The target is a putative iron-only hydrogenase system regulator from Bacillota, possibly just one domain of it.

Target sequence: METRVAIIGIIVEDVDSVEKLNGILHNYGRYIIGRMGIPYREKGINIISLAVDAPQDIISALSGKLGRLPGVSTKAVYSKSKDKAENGGSDEKTDR

Starting nanobody, numbered sequentially along the chain: QVQLQESGGGLVQPGGSLRLSCAASGDTSSIQRMGWYRQAPGHQRELVAVKKSRGTAKYTESVKGRFTISRDNARKMVYLQMNSLKPEDTAVYYCNAAIITLRDGVFYREDYWGQGTQVTVSS

The predicted pose of the binder on its target:
């Protein structure tokens, strides 16, 4: 199955969404290769940067589920390289 | 590590007014939302009003137009002005603070509560 590397930026402005957000991230935990959080106290917002490696439909579903939460905004930035499932005969490392 | 202290409750006649105050102390820099809840005997604790450090307030329907929440962010205070009080407003009123902590890139919400202040609306 083809996968893609992406960074999902997440802005959380409503603390009522934090528990549901954590639940969603837990369910997608196997696709998450890293995360960083910044609590920006001066403006009362919370920033998450999420690095993922997953099939495109999984990244879209994750971003969509998070973005539907009250006070939560998301945007994905994808790597420019094309990621493919393992290939027994083709050289995919040179396709950039 | 947030402590909350309410004041301003009491006995008042229907149609009267009260102003509740809540002071936050301790690790107050993590507070992102403060508000008021109430609990009458035989009822579940219910939201009355909440306000983030900045932004609009939210109110339960039964108090809209009668109650006003305000915050003093510099002093870490929240107030509830209660006007046109009715017997059904009788309850223990609790101050709440919601904080966010960070651990390993994950935000956790924690709630802190005051001990409550009694408001009684009775003739």
């Amino acid at each position: 199955m083809e996968t893609r590397v992406a960074i999902i930026g997440i802005i959380v402005e409503d603390v009522d969404s934090v528990e549901k957000l954590n639940g969603i991230l837990h369910n997608y935990g196997r696709y998450i290769i890293g995360r960083m959080g910044i609590p920006y106290r001066e403006k009362g917002i919370n920033i998450i940067s999420l690095a993922v490696d997953a099939p495109q439909d999984i990244i879209s579903a994750l971003s969509g589920k998070l973005g539907r939460l009250p006070g939560v905004s998301t945007k994905a930035v994808y790597s420019k390289s094309k990621d493919k499932a393992e290939n027994g005969g083709s050289d995919e490392k040179t396709d950039r | 590590q947030v402590q909350l202290q309410e004041s301003g409750g009491g006995l008042v006649q229907p149609g009267g007014s009260l102003r509740l105050s809540c002071a936050a102390s301790g690790d107050t820099s993590s507070i992102q939302r403060m508000g008021w809840y109430r609990q009458a005997p035989g009822h579940q604790r219910e939201l009355v009003a909440v306000k983030k450090s900045r932004g609009t307030a939210k109110y339960t329907e039964s108090v809209k137009g009668r109650f006003t929440i305000s915050r003093d962010n510099a002093r870490k205070m929240v107030y509830l002005q209660m006007n046109s009080l009715k017997p059904e407003d009788t309850a223990v009123y609790y101050c709440n603070a919601a904080i966010i902590t960070l651990r390993d890139g994950v935000f956790y919400r924690e709630d802190y509560w005051g001990q409550g202040t009694q408001v009684t609306v009775s003739s």

The structures here are computed rather than measured, so read every effect on binding as a prediction.

Problem: How does S29L+D104E+F107W in the starting nanobody look for binding?

Solution: Poor; predicted binding deteriorates. Binder S29 and D104 only graze the target, whereas F107, in CDR3, lies against target G37, I38, P39, N46, I47 and I48. Tryptophan may be too bulky there, but the variant cannot be placed reliably, so the cause stays open. The starting design remains the template, the best so far, on which each variant is built.

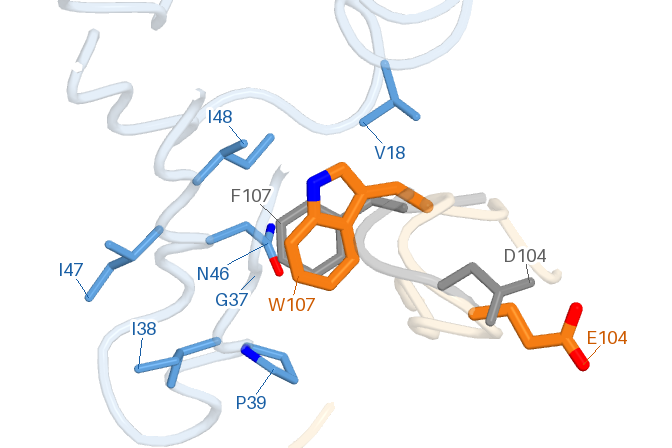
F107W and D104E, with target G37, I38, P39 and N46; old side chains are gray, new ones orange and target residues blue. In every panel, a dashed line is a polar contact in that particular model; only those that persist from model to model count as bonds in the text.

Problem: Is R33K+R109L a gain-of-affinity pair of substitutions?

Solution: No, predicted affinity is about the same, and the template stays. Both binder arginines touch target V15 and form salt bridges with D16 on the same helix. K33 keeps only the bridge, and L109 only the V15 contact. Binder K52 now reaches D16, perhaps compensating.

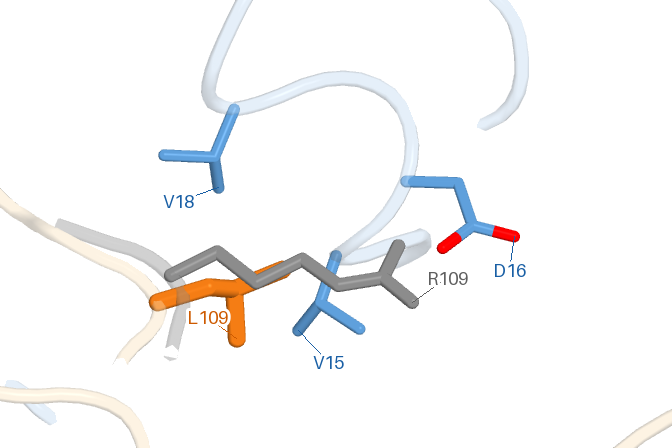
R109L beside target V15, D16 and V18.

Problem: Would you keep the I100Q variant or drop it?

Solution: Drop it; predicted binding suffers. I100, in CDR3, rests against target V15 and N46, while the glutamine variant has no dependable modelled position. A polar amide is probably a poor partner for the nonpolar surface around V15.

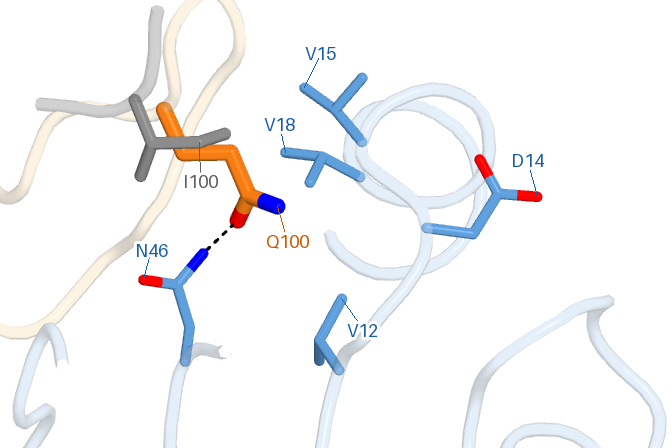
I100Q with target V12, V15, V18 and N46.

Problem: Is V106I a neutral change as far as binding goes?

Solution: Yes, roughly neutral in the prediction, so the template keeps valine. Either side chain leans on target R35, and the extra carbon finds no new partner.

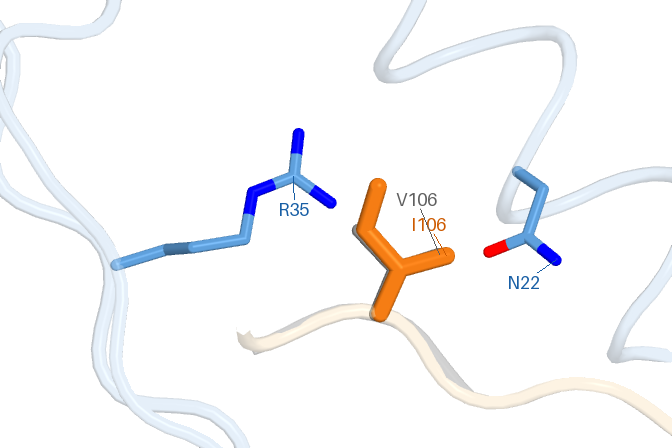
V106I near target N22 and R35.

Problem: Is G105N something I'd regret ordering, binding-wise?

Solution: No, it improves predicted binding and becomes the template. Glycine at this CDR3 position hardly reaches the target strand running from R35 to G37. Asparagine settles against R35 and M36 and hydrogen-bonds to the backbone of R35 and G37. An amide both donates and accepts hydrogen bonds, which likely suits these exposed backbone groups.

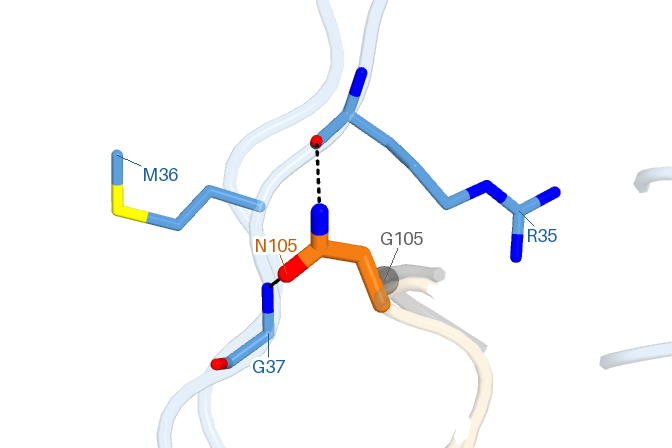
G105N alongside target R35, M36 and G37.

Problem: How does R33K+F107L look for binding?

Solution: Promising: predicted binding improves, and both substitutions enter the template. K33 preserves arginine's contacts with target V15 and D16, and binder K52 gains a salt bridge to D16. L107 gives up the ring's contacts with target G37, I38 and P39, but reaches V12 while retaining N46, I48 and the backbone hydrogen bond to N22. Leucine may fit this largely aliphatic patch better, though the pair shares the credit.

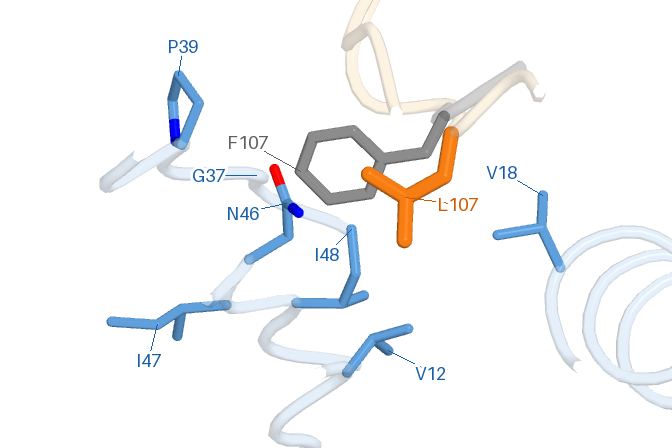
F107L among target V12, G37, P39, N46 and I48.

Problem: Does S29E+L102I+N105F bring a gain of affinity?

Solution: No, it greatly reduces predicted affinity, and the template stands. Binder position 29 stays marginal, and I102 touches target G37, I38 and P39 just as leucine does. F105 still covers target R35 and M36 but cannot hydrogen-bond to the strand's backbone, making it the likeliest culprit of the three.

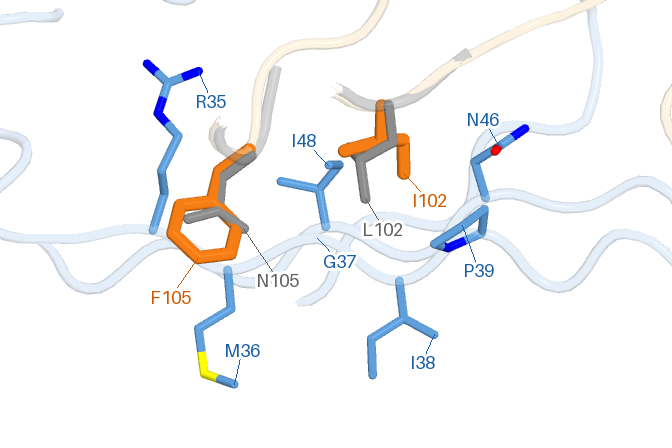
L102I and N105F along target R35 through P39.

Problem: Would you keep K33L+L102Y or drop it?

Solution: Drop it; predicted binding suffers badly. Leucine at binder position 33 cannot form lysine's salt bridge to target D16, and tyrosine adds bulk where L102 meets the target strand. Either could matter, but the modelled complex is too uncertain to tell.

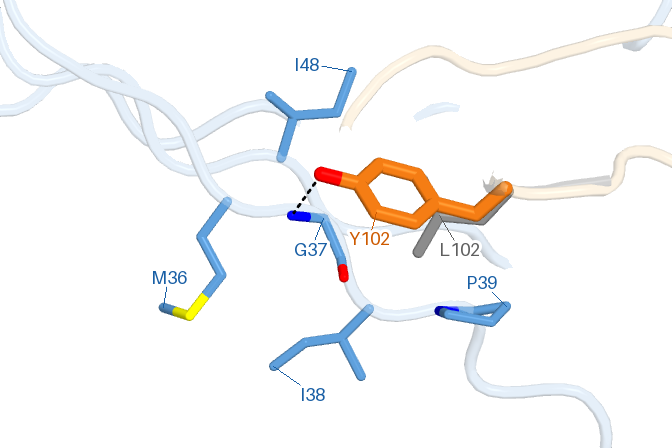
L102Y with target G37, I38 and P39.

Problem: Is Q32R+S53P+I100M neutral for binding?

Solution: No, it is predicted to be beneficial, and all three join the template. In CDR1, Q32 hydrogen-bonds to the backbone of target V15 and G44; R32 bonds to that of E13 and G44 instead. M100 trades isoleucine's contact with target N46 for V12 and E13, keeping V15 and V18. Position 53, in CDR2, has no lasting target contact either way. Longer, flexible side chains at 32 and 100 plausibly fit better, but neither is tested alone.

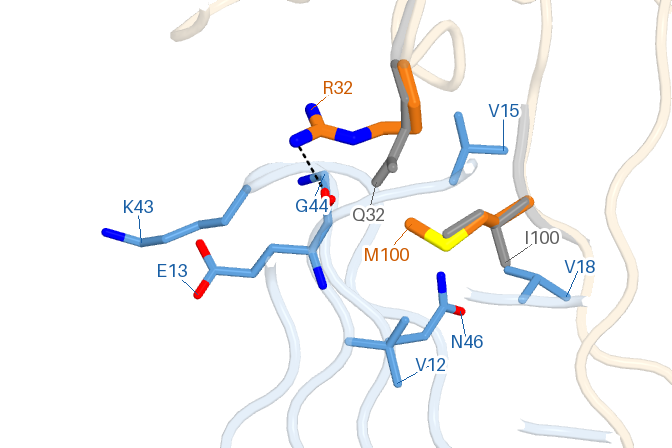
I100M and Q32R with target V12, E13, V15, V18 and G44.

Problem: Would I regret ordering L107F?

Solution: Probably; predicted binding gets worse, so leucine stays. The ring regains target G37, I38 and P39 but leaves V12 and V18, and binder L102 loses I38 and N46. This lone reversal supports leucine's part in the earlier gain, perhaps because it fills the valine patch without displacing its neighbor.

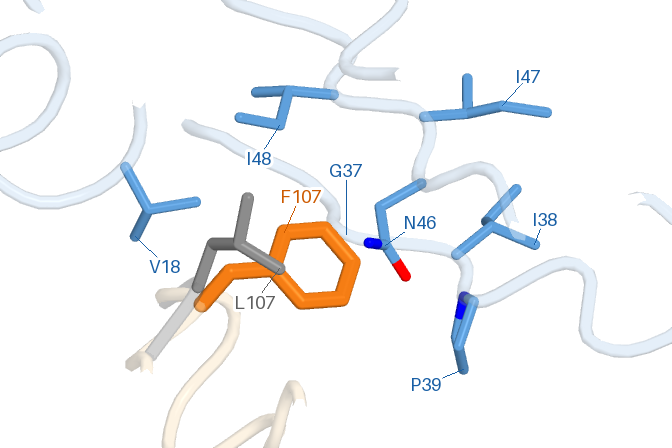
L107F among target V18, G37, I38, P39 and N46.

Problem: How does R32K+K33R+T101V look for binding?

Solution: Poor; predicted binding deteriorates, and the template is retained. K32 still touches target G44 but loses V15 and the backbone hydrogen bonds to E13 and G44. R33 keeps the D16 salt bridge and adds V15, while position 101 makes no consistent contact. Positive charge alone seems unable to replace arginine's reach and hydrogen bonding at 32.

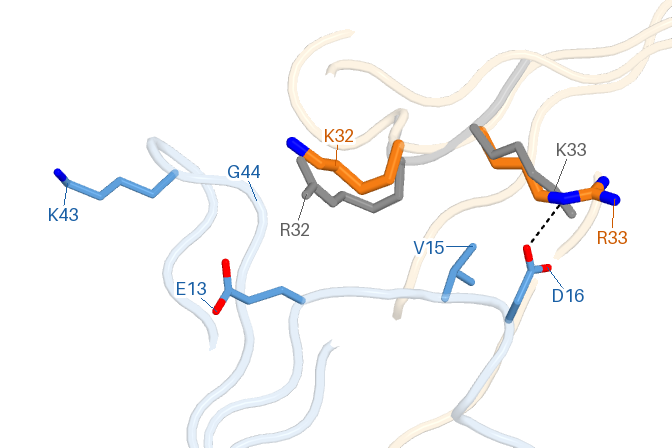
R32K and K33R with target E13, V15, D16 and G44.

Problem: Is S30K+K33R+I99L a gain-of-affinity combination?

Solution: No, it reduces predicted affinity and is set aside. Binder S30 only brushes target R41, whereas K30 presses a positive charge against it. R33 maintains the bridge to target D16, and position 99 remains at the fringe of V15. Repulsion is a reasonable suspect, though not an isolated one.

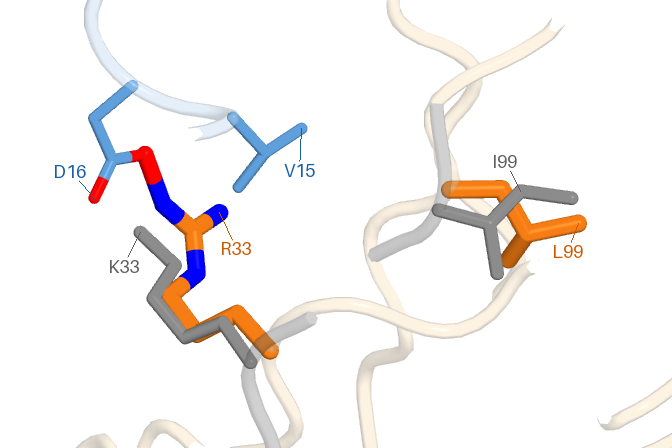
K33R and I99L near target V15 and D16.

Problem: Would you keep L102V+Y108F or drop it?

Solution: Drop it; predicted binding suffers. L102 spans target G37, I38, P39 and N46, but the shorter valine reaches only G37 and P39. Binder position 108 scarcely meets target V18 with either ring, so the lost reach at 102 is the more likely explanation.

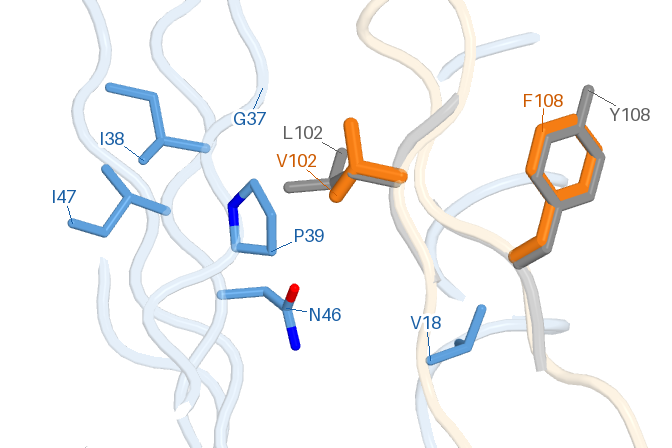
L102V and Y108F with target V18, G37, I38, P39 and N46.

Problem: Is L107Y+Y108D neutral as far as binding goes?

Solution: No, it is predicted to be highly detrimental, and the template holds. Y107 gains hydrogen bonds to the backbone of target I38 and I47, yet abandons V12 and V18 and, like phenylalanine, costs binder L102 its I38 and N46 contacts. The new bonds apparently do not compensate. D108 stays peripheral, although its charge could add to the loss.

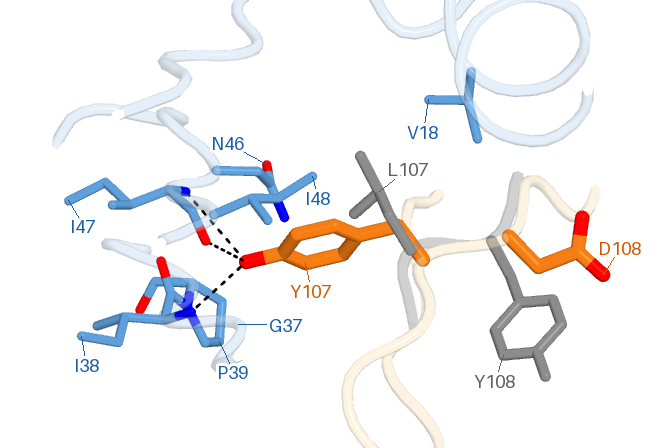
L107Y and Y108D with target V18, I38, N46 and I47.

Problem: Is K52G+L107N+Y108Q something I'd regret ordering?

Solution: Very probably; predicted binding gets much worse, so none is kept. Glycine removes binder K52's salt bridges to target D14 and D16. N107 hydrogen-bonds to target N46 but loses leucine's contacts with V12 and I48, while Q108 remains marginal. Losing both charge pairing and nonpolar contact could explain the size of the drop.

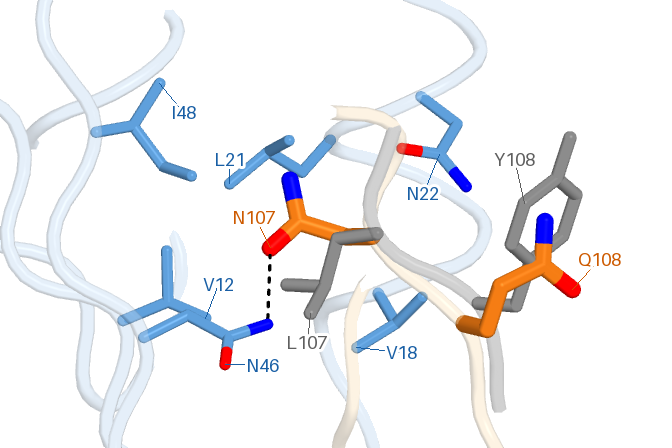
L107N and Y108Q with target V12, V18, N22, N46 and I48.

Problem: How does V106R look for binding?

Solution: Unremarkable, with predicted binding about the same and the template unchanged. In this template V106 only skims target N22 and R35. Arginine lies against R35 but brings like charges together, and the two effects may cancel.

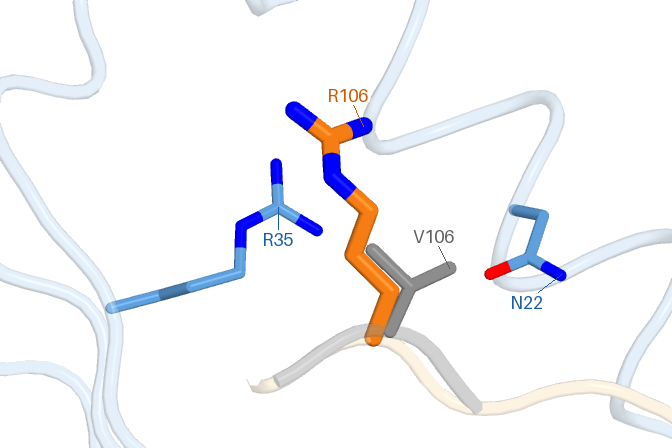
V106R near target N22 and R35.

Problem: Does R32L+A98Y+R109L gain affinity?

Solution: No, predicted affinity falls steeply, and the variant is discarded. All three original binder residues touch target V15. The leucines cannot make R32's backbone hydrogen bonds or R109's salt bridge to D16, and tyrosine may crowd the space alanine occupies. Without a trustworthy model of the complex, blame cannot be assigned.

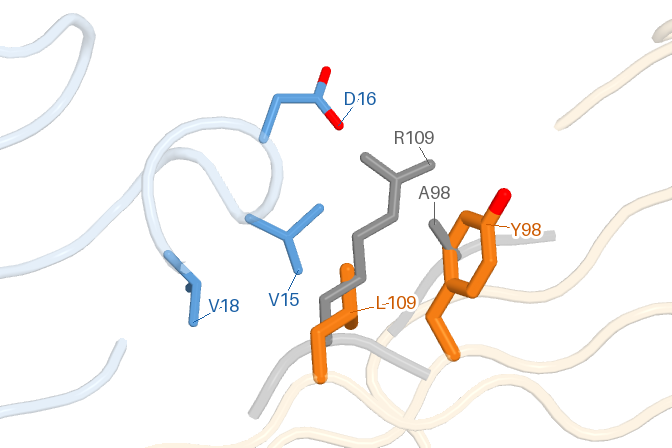
R109L and A98Y beside target V15, D16 and V18.

Problem: Would you keep L102Y on its own or drop it?

Solution: Drop it; predicted binding suffers. Tyrosine retains leucine's contacts and adds hydrogen bonds to target N46 and the backbone of I38 and I47, while binder M100 shifts from target E13 to N46. The contacts do not readily explain the loss.

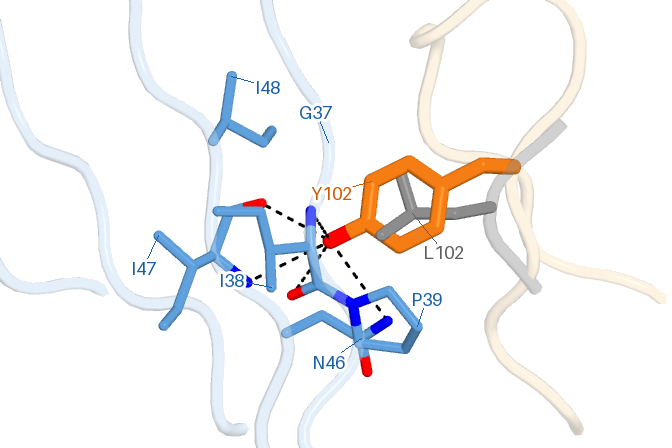
L102Y with target G37, I38, P39, N46 and I47.

Problem: Is S30R+R32L+N105T a neutral change for binding?

Solution: No, it is strongly detrimental in the prediction, and the template stays. R30 puts positive charge beside target R41. L32 still touches target V15 and G44, and T105 still touches R35 and M36, but both lose their predecessors' hydrogen bonds to the target backbone. Each of the three may contribute.

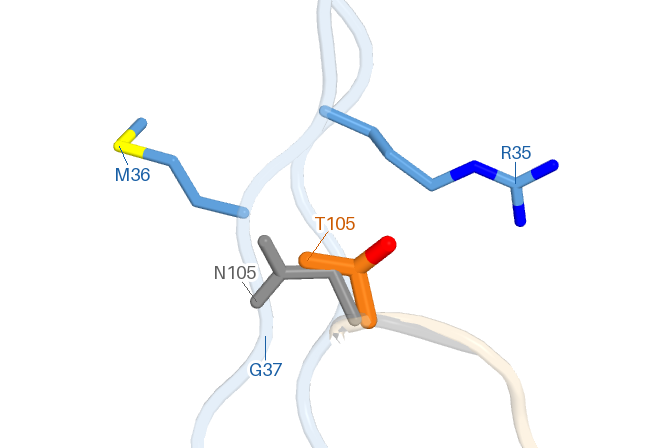
N105T alongside target R35, M36 and G37.

The best design overall carries Q32R+R33K+S53P+I100M+G105N+F107L. It is predicted to bind far better than the start, with moderate confidence in the modelled interface.

Its sequence is: QVQLQESGGGLVQPGGSLRLSCAASGDTSSIRKMGWYRQAPGHQRELVAVKKPRGTAKYTESVKGRFTISRDNARKMVYLQMNSLKPEDTAVYYCNAAIMTLRDNVLYREDYWGQGTQVTVSS

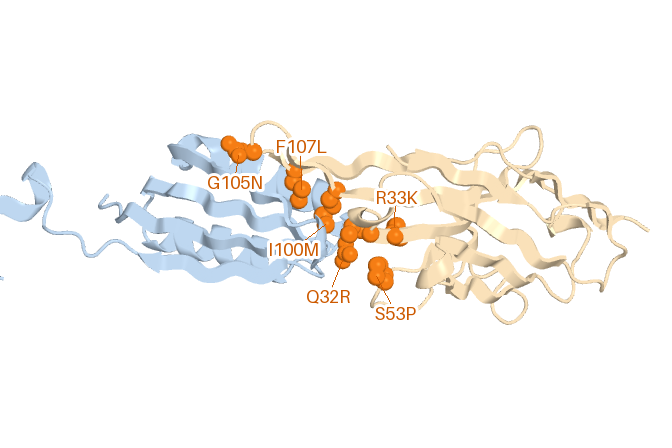
The final complex, with the target pale blue, the binder pale orange and side chains that differ from the start as orange spheres.

So what does this target want? The predictions favor flexible, nonaromatic hydrophobic side chains in CDR3: M100 and L107 against target V12 and V18, and L102 across G37 to P39. They favor side chains that hydrogen-bond to the target backbone, N105 at R35 and G37, and R32 at E13 and G44. Around these, binder K33, K52 and R109 meet the acidic patch of D14 and D16, though the bridge from 109 may be dispensable, and binder D27 pairs with target R41.

The predictions disfavor phenylalanine at 107, tyrosine at 102 and glutamine at 100, each tested alone. Less certainly, since these come from combined substitutions, they argue against shortening 102, making 107 polar, giving up the hydrogen bonds at 32 or 105, and placing positive charge at 30, next to target R41.